The target was PRTRC system protein C from Chloroflexota, possibly a single domain of it.

Target sequence: MTEQNPNTQPRIFKIGTTTIVEDESMSGKSLNEIKLNLQRTYPEVTHANIRETTLEDGSICYHFISRPGRKG

Starting nanobody, numbered sequentially along the chain: EVKLVESGGGLVQPGGSLRLSCAASGSISGFIAIGWYRQTPGKQRDLVADIIGHHLKDYGDSVKGRFTISRDNTKNTVYLQMNSLKPEDTAVYYCYGQEYGSTPYWGQGTQVTVSS

A model of the two together, with the target as the first chain:
């Protein structure tokens, strides 16, 4: 968890085309804790790469990027 | 059930502009996300732009600085202003809207073709 700055905004999580905005149940939880909770509903999160972007007002958006098919 | 209808697509020359509209059949004021994805054949839908929560605008890397998203809750409509269009912007553009705790609603899509 990084230090808060003066513009405290909810974190945003994008999983494929689904957007989840941090609510009170997520407040104070680490990114890893939130990822583990999201895996219950969105199994693709388990092995996704996470890309972090900053929105126009300073909010952090975590993009869960699924890799297409694995080849053995 | 909310229905989303896109309009404003078409053929445009490189460097040109288009404005897409997405009209919702019901209120969008409760949506946690509303905006636009685009898709070319054989690829996943990619984020173009959306508005998250009340006011947080998010843009795909390839469109930042060229596209602007806005919403009008009184008309239940979201807009995408597309400037400085490039051939790689050619795609089907889908409006989407998402309520808290749900999967997104999707429009039927509108074709945008950038070609000289």
């Amino acid at each position: 968890m990084t230090e808060q700055n003066p513009n405290t905004q909810p974190r945003i999580f994008k999983i494929g085309t689904t957007t989840i905005v941090e609510d009170e149940s997520m407040s104070g939880k680490s990114l890893n804790e939130i990822k583990l909770n999201l895996q219950r509903t969105y199994p693709e999160v388990t092995h996704a790469n996470i890309r972090e972007t900053t929105l126009e007002d300073g909010s952090i958006c975590y993009h869960f990027i699924s890799r297409p098919g694995r080849k053995g | 059930e909310v229905k989303l209808v896109e309009s404003g697509g078409g053929l445009v020359q490189p460097g040109g502009s288009l404005r897409l509209s997405c009209a919702a059949s019901g209120s969008i004021s409760g949506f946690i996300a509303i905006g636009w994805y685009r898709q070319t054949p054989g690829k996943q839908r990619d984020l173009v732009a959306d508005i998250i929560g009340h006011h947080l605008k998010d843009y795909g890397d390839s469109v930042k600085g060229r596209f602007t998203i806005s919403r009008d809750n009184t008309k239940n409509t979201v807009y995408l202003q597309m400037n400085s269009l490039k051939p790689e912007d050619t795609a089907v553009y889908y409006c989407y809207g998402q309520e808290y705790g749900s999967t997104p609603y999707w429009g039927q899509g509108t074709q945008v073709t950038v070609s000289s």

All structures and effects described here came from computation, and none was measured experimentally.

## Mutant 1

Changing the nanobody's Asp58 to Phe in CDR2, with Gln98 to Glu and Pro104 to Leu in CDR3, left predicted binding about the same. Neither this mutant nor the starting design could be placed reliably on the target, so no contacts could be compared. The starting design remained the template.

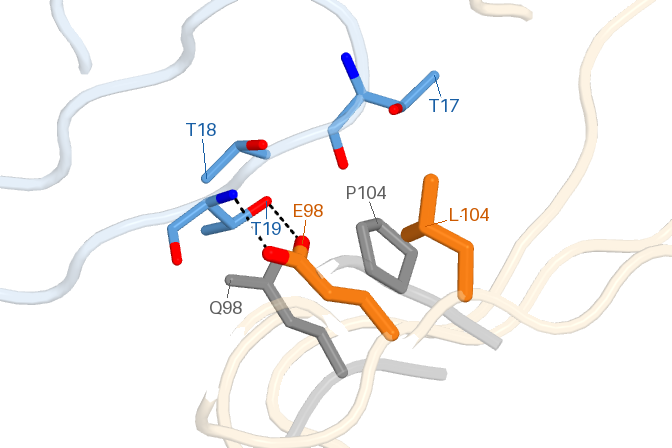
Gln98 to Glu and Pro104 to Leu with target Thr17, Thr18 and Thr19; old side chains are gray, new ones orange and target residues blue. Dashes in these pictures mark polar contacts in a single prediction; the description keeps to bonds found in a majority of the models.

## Mutant 2

Lys57 to Leu and Asp58 to Asn in CDR2, combined with Gln98 to Glu, gave a predicted loss. The binding mode was still uncertain, leaving no structural explanation, and the changes were dropped.

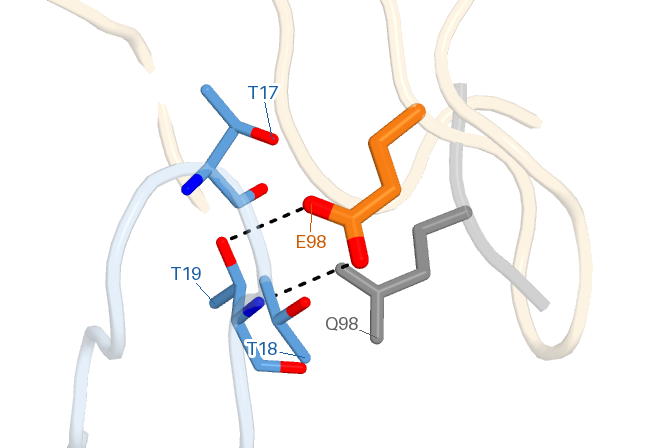
Gln98 to Glu with target Thr17, Thr18 and Thr19.

## Mutant 3

Ile32 to Leu in CDR1, Leu56 to Gly in CDR2 and Pro104 to Lys in CDR3 produced a large predicted gain. A defined complex emerged. Leu32 lay against target Thr19 and Val21, Gly56 grazed target Glu56, and Lys104 hydrogen-bonded to target Thr17 and Thr18. Lysine offers threonines a hydrogen-bond donor that proline lacks, and glycine may have relieved crowding, although the contributions were not separated. This mutant became the template.

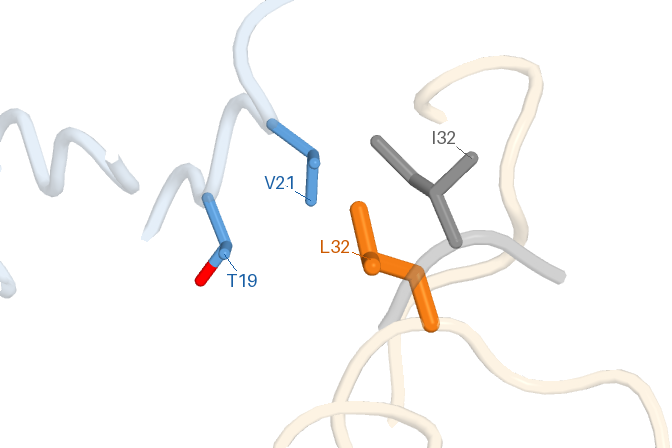
Ile32 to Leu with target Thr19 and Val21.

## Mutant 4

With Lys57 to Pro, Gln98 to Asp and Lys104 to Pro, the nanobody was expected to be a much weaker binder. In the template, Lys57 rested on target Glu56, Gln98 hydrogen-bonded to the backbone of target Thr19, and Lys104 engaged the preceding threonines. The mutant had no reliable placement, perhaps because both CDR3 attachments were disturbed together. The template was kept.

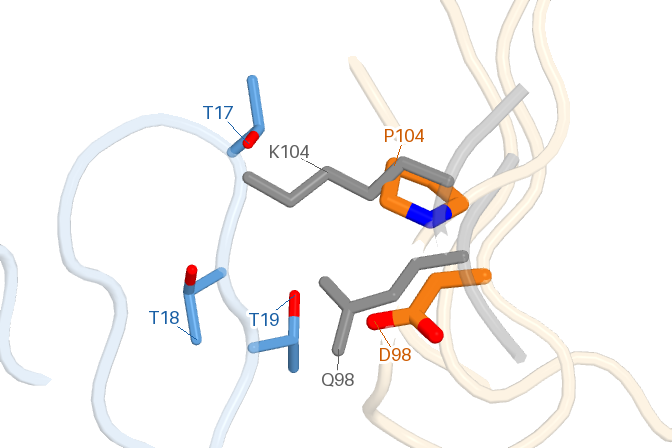
Gln98 to Asp and Lys104 to Pro with target Thr17, Thr18 and Thr19.

## Mutant 5

Lys57 to Pro and Lys104 to Pro, this time with Gln98 intact, also caused a large predicted loss. Pro57 preserved the packing against target Glu56, whereas Pro104 only brushed target Thr17 and Thr18. The missing lysine hydrogen bonds were therefore the likelier cause. That a defined complex survived suggested that Asp98 had done additional harm in mutant 4. Neither proline was kept.

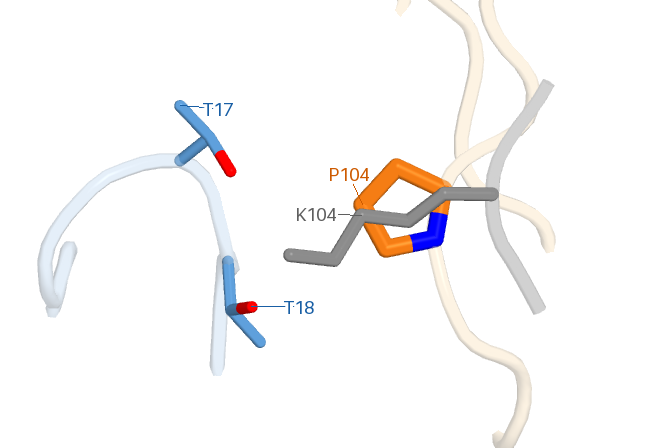
Lys104 to Pro with target Thr17 and Thr18.

## Mutant 6

Combining Leu32 to Thr, Ile52 to Phe in CDR2 and Gln98 to Arg led to a large predicted loss. The template's Ile52 had nestled against target Ile12, Lys14 and Leu55, but the mutant could not be positioned with confidence. A bulky ring may have fitted poorly there, though weaker packing at nanobody position 32 or a disrupted bond at 98 could also have contributed. All were discarded.

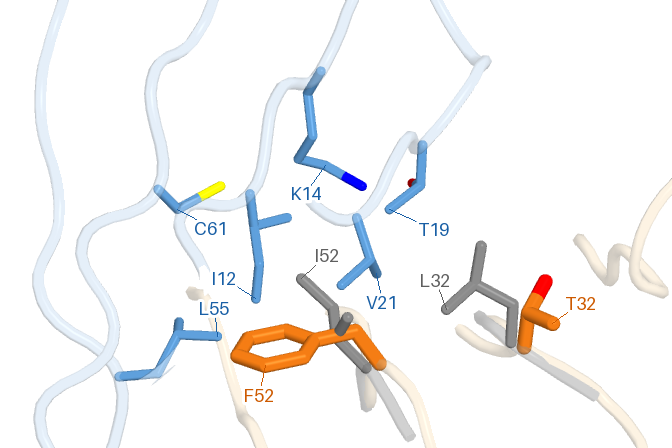
Ile52 to Phe and Leu32 to Thr, overlaid on the template's pose, with target Ile12, Lys14, Thr19, Val21, Leu55 and Cys61.

## Mutant 7

Asp58 to Leu, paired with Tyr96 to His in CDR3, was expected to make a stronger binder. Asp58 had hydrogen-bonded to target Thr53 and His63 and touched target Leu55. Leu58 instead packed against target Lys14, Leu55, Cys61 and His63, a strand surface that may favor a nonpolar group over a partly buried charge. His96 settled onto target Thr17, which the tyrosine had only skimmed.

Elsewhere, framework Tyr37 gained a hydrogen bond to target Lys14, the Lys57 backbone gained one to target Glu56, and Ile52 reached target Thr19. Both changes entered the template, their separate effects unresolved.

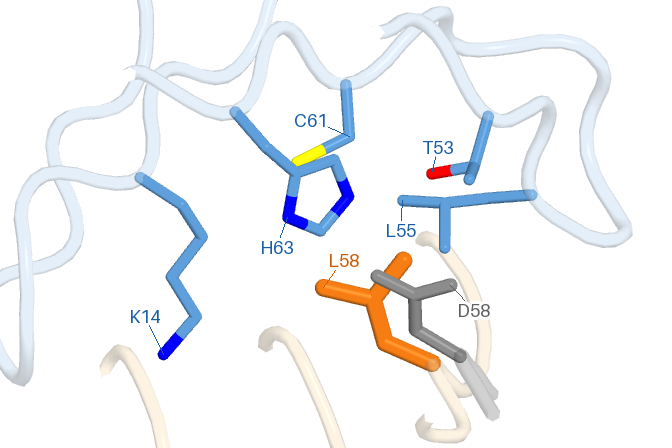
Asp58 to Leu with target Lys14, Thr53, Leu55, Cys61 and His63.

## Mutant 8

A large predicted loss followed the CDR2 changes Asp50 to Asn and Gly56 to Phe. Asp50 had formed a salt bridge with target Lys14, which neutral asparagine cannot reproduce, and Gly56 had lain lightly against target Leu55 and Glu56, where a ring might not fit. Either could explain why no dependable complex was found. The template stood.

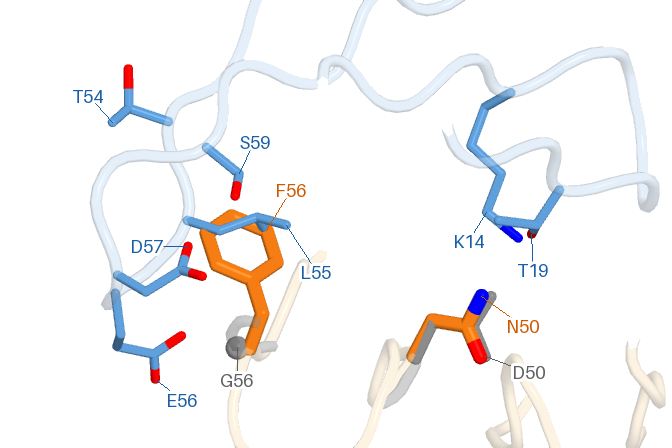
Gly56 to Phe and Asp50 to Asn, overlaid on the template's pose, with target Lys14, Leu55, Glu56 and Asp57.

## Mutant 9

Tyr59 to Phe in CDR2 was predicted to be neutral. Neither side chain touched the target consistently, so the hydroxyl appeared dispensable, even though the nanobody's Ile52 lost contact with target Leu55. Tyr59 was retained.

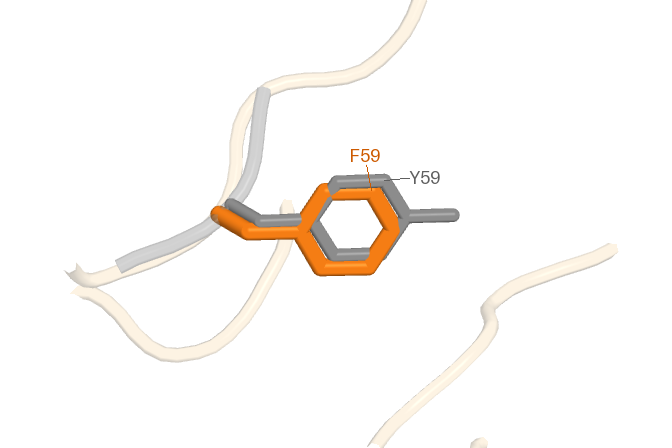
Tyr59 to Phe, with no target residue near enough to be drawn.

## Mutant 10

Returning Leu32 to Ile made little difference to predicted binding. Both isomers covered target Thr19 and Val21, so this patch seemed indifferent to their branching. By inference, the gain in mutant 3 came mainly from Gly56, Lys104 or both. The template kept Leu32.

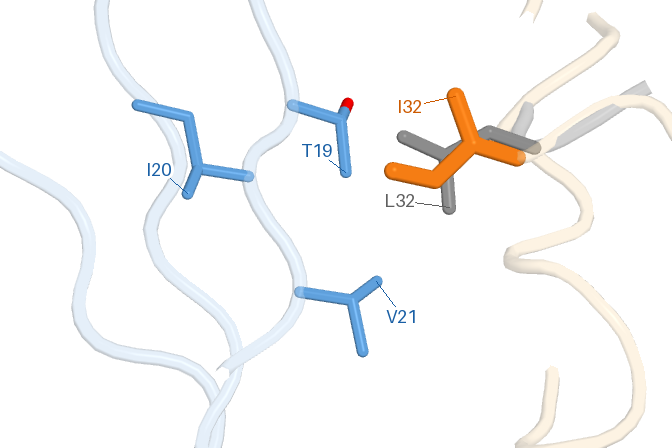
Leu32 to Ile with target Thr19, Ile20 and Val21.

## Mutant 11

The mutant carrying Ile52 to Phe and Gly56 to Phe was expected to bind far more weakly. Ile52 had fitted against target Ile12, Thr19 and Leu55, with Gly56 close to target Leu55 and Glu56. With both rings present, the binding mode became uncertain. Crowding was plausible, but neither phenylalanine was tested alone, and neither was adopted.

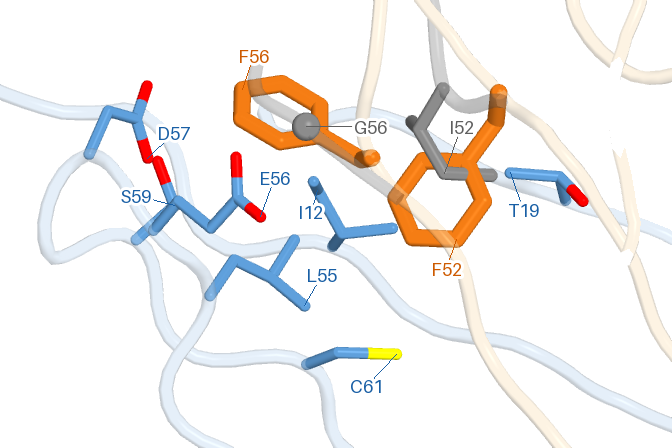
Ile52 to Phe and Gly56 to Phe with target Ile12, Thr19, Leu55 and Glu56.

## Mutant 12

Ile52 to Val together with Lys57 to Arg brought no clear predicted gain or loss. The shorter Val52 still reached target Ile12 and Leu55 but no longer Thr19. Arg57 kept the backbone hydrogen bond to target Glu56 and added a salt bridge to it. Both changes may have been minor, or their effects may have cancelled. The template was unchanged.

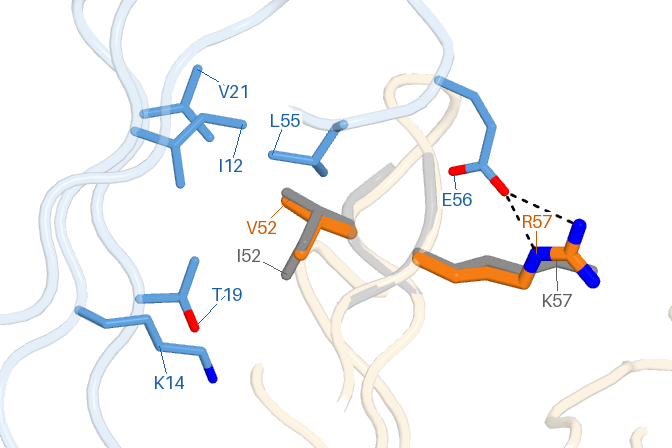
Ile52 to Val and Lys57 to Arg with target Ile12, Thr19, Leu55 and Glu56.

## Mutant 13

Gly56 to His and Lys104 to Tyr resulted in a large predicted loss. His56 made new contacts with target Leu55 and Asp57, including a hydrogen bond to the latter. However, the nanobody's His55 lost its packing against target Pro10 and Ile12, and Ile52 parted from target Leu55, suggesting that the added side chain displaced CDR2. Tyr104 held on to target Thr18 but lacked the hydrogen bond to Thr17. Both changes were set aside.

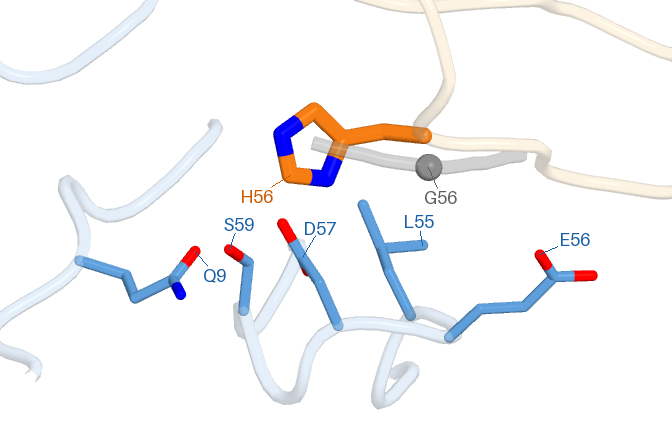
Gly56 to His with target Leu55, Glu56, Asp57 and Ser59.

## Mutant 14

On its own, Gln98 to Thr was expected to yield a weaker binder. Glutamine had lain along target Thr19 and hydrogen-bonded to its backbone, whereas threonine scarcely reached that residue. Ile52 also lost contact with target Thr19. The shorter side chain probably could not span the gap to the strand, and Gln98 stayed.

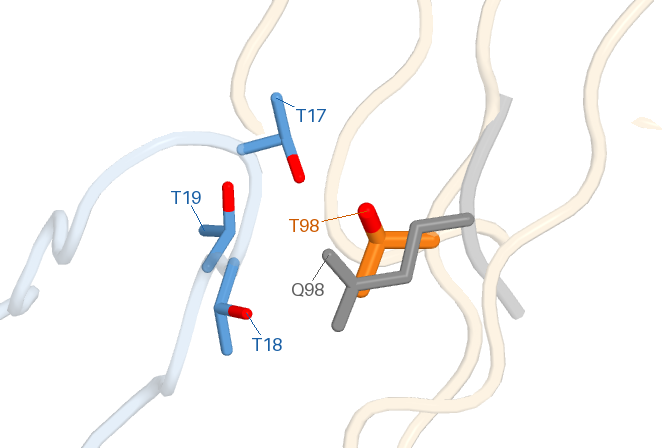
Gln98 to Thr with target Thr17, Thr18 and Thr19.

## Mutant 15

The single change Gln98 to Glu gave a predicted gain. Glutamate kept the hydrogen bond to the backbone of target Thr19, added one to its side chain and extended the packing to target Thr18. With glutamine's reach and two accepting oxygens, it seemed well suited to both the backbone amide and the hydroxyl.

Framework Tyr37 gained a hydrogen bond to the backbone of target Gly16, framework Leu47 met target His63, and Leu58 met target Thr53. Meanwhile, Leu32 withdrew from target Val21, and Ile52 from target Thr19 and Leu55. Glu98 joined the template. It had brought no benefit in mutants 1 and 2, possibly because they lacked a settled interface.

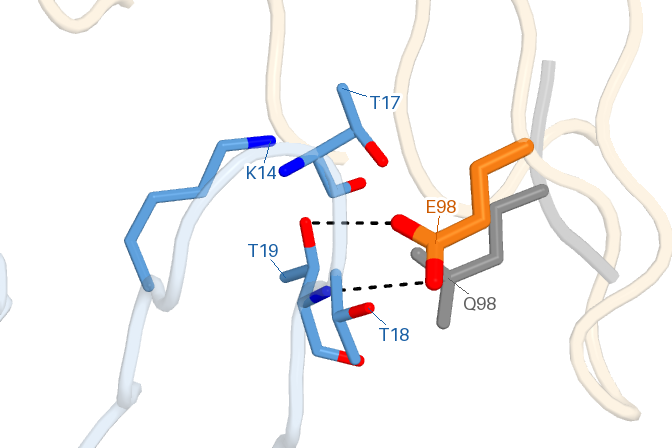
Gln98 to Glu with target Lys14, Thr17, Thr18 and Thr19.

## Mutant 16

Gly56 to Ala, Lys57 to Arg and Glu98 to Gln together produced a large predicted loss. The nanobody adopted a different pose. Gln98 left target Thr19 for the backbone of target Thr54 and Glu56, Arg57 bonded to target Asp57 and Ser59, and Ala56 made no lasting contact. Because Arg57 and Gln98 had both been compatible with the earlier pose, alanine was a plausible but unproven trigger. The template was retained.

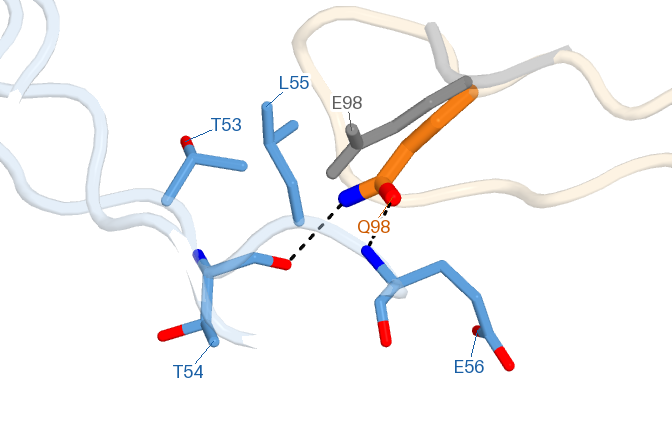
Glu98 to Gln, with the template overlaid on the new pose, beside target Thr53, Thr54, Leu55 and Glu56.

## Mutant 17

Leu32 to Tyr, Asp50 to Met and Gly56 to His were expected to make a much weaker binder. No trustworthy placement remained. The changes removed the charge paired with target Lys14 and added bulk beside target Thr19 and Glu56, so no single cause could be assigned. None was carried forward.

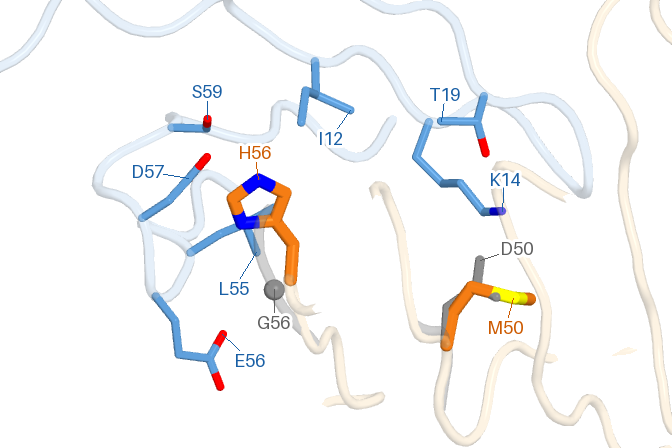
Gly56 to His and Asp50 to Met, overlaid on the template's pose, with target Lys14, Leu55, Glu56 and Asp57.

## Mutant 18

Reverting Leu58 to Asp, Glu98 to Gln and Lys104 to Pro caused a large predicted loss. Asp58 recovered its hydrogen bonds to target Thr53 and His63 but gave up leucine's packing against target Lys14 and Cys61. Gln98 lacked the bond to the side chain of target Thr19, and Pro104 merely rested on target Thr18.

Framework contacts with target Gly16, Arg51 and His63 also receded. Renewed packing by Leu32 and Ile52, and a hydrogen bond from His96 to the backbone of target Thr17, evidently did not compensate. The template was kept.

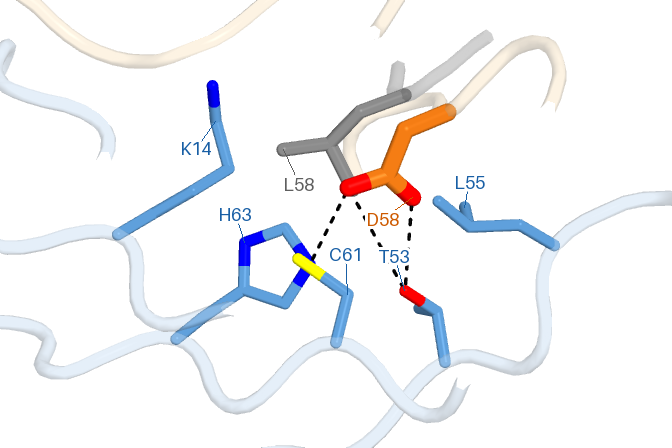
Leu58 to Asp with target Lys14, Thr53, Leu55, Cys61 and His63.

## Final design and target preferences

Mutant 15 was the best design overall and was expected to be a far stronger binder than the starting nanobody. It carried Ile32 to Leu, Leu56 to Gly, Asp58 to Leu, Tyr96 to His, Gln98 to Glu and Pro104 to Lys.

Final sequence: EVKLVESGGGLVQPGGSLRLSCAASGSISGFLAIGWYRQTPGKQRDLVADIIGHHGKLYGDSVKGRFTISRDNTKNTVYLQMNSLKPEDTAVYYCHGEEYGSTKYWGQGTQVTVSS

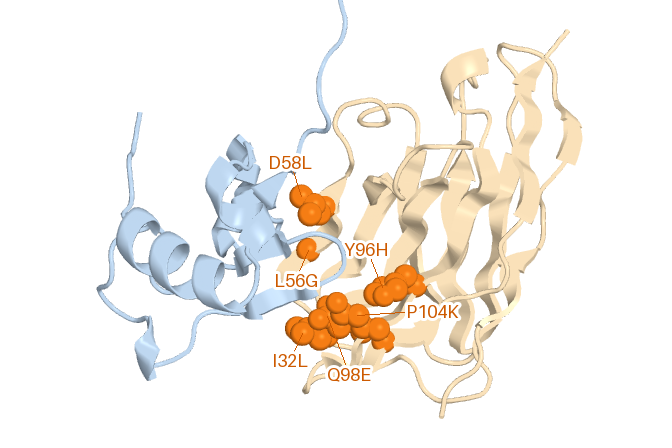
The final complex, with the target pale blue, the nanobody pale orange and side chains differing from the start as orange spheres.

The predictions favored long polar side chains facing target Thr17 to Thr19: an acceptor at nanobody position 98, where glutamate outperformed glutamine and threonine fell short, and a lysine donor at 104. His96 and framework Tyr37 and Trp106 packed around target Thr17. Charge pairs joined nanobody Asp50 to target Lys14 and Asp61 to target Arg51, while nanobody His55 gripped the target loop at Glu56 and Asp57.

Aliphatic residues were favored at the remaining packing sites: Leu or Ile at 32 against target Thr19, Ile or Val at 52 against target Ile12, and Leu at 58 against target Lys14, Thr53 and Cys61. Position 56 appeared best left as glycine. The predictions argued against any side chain there, rings at 52, an uncharged residue at 50, and proline at 104, although each of these was examined only alongside other changes.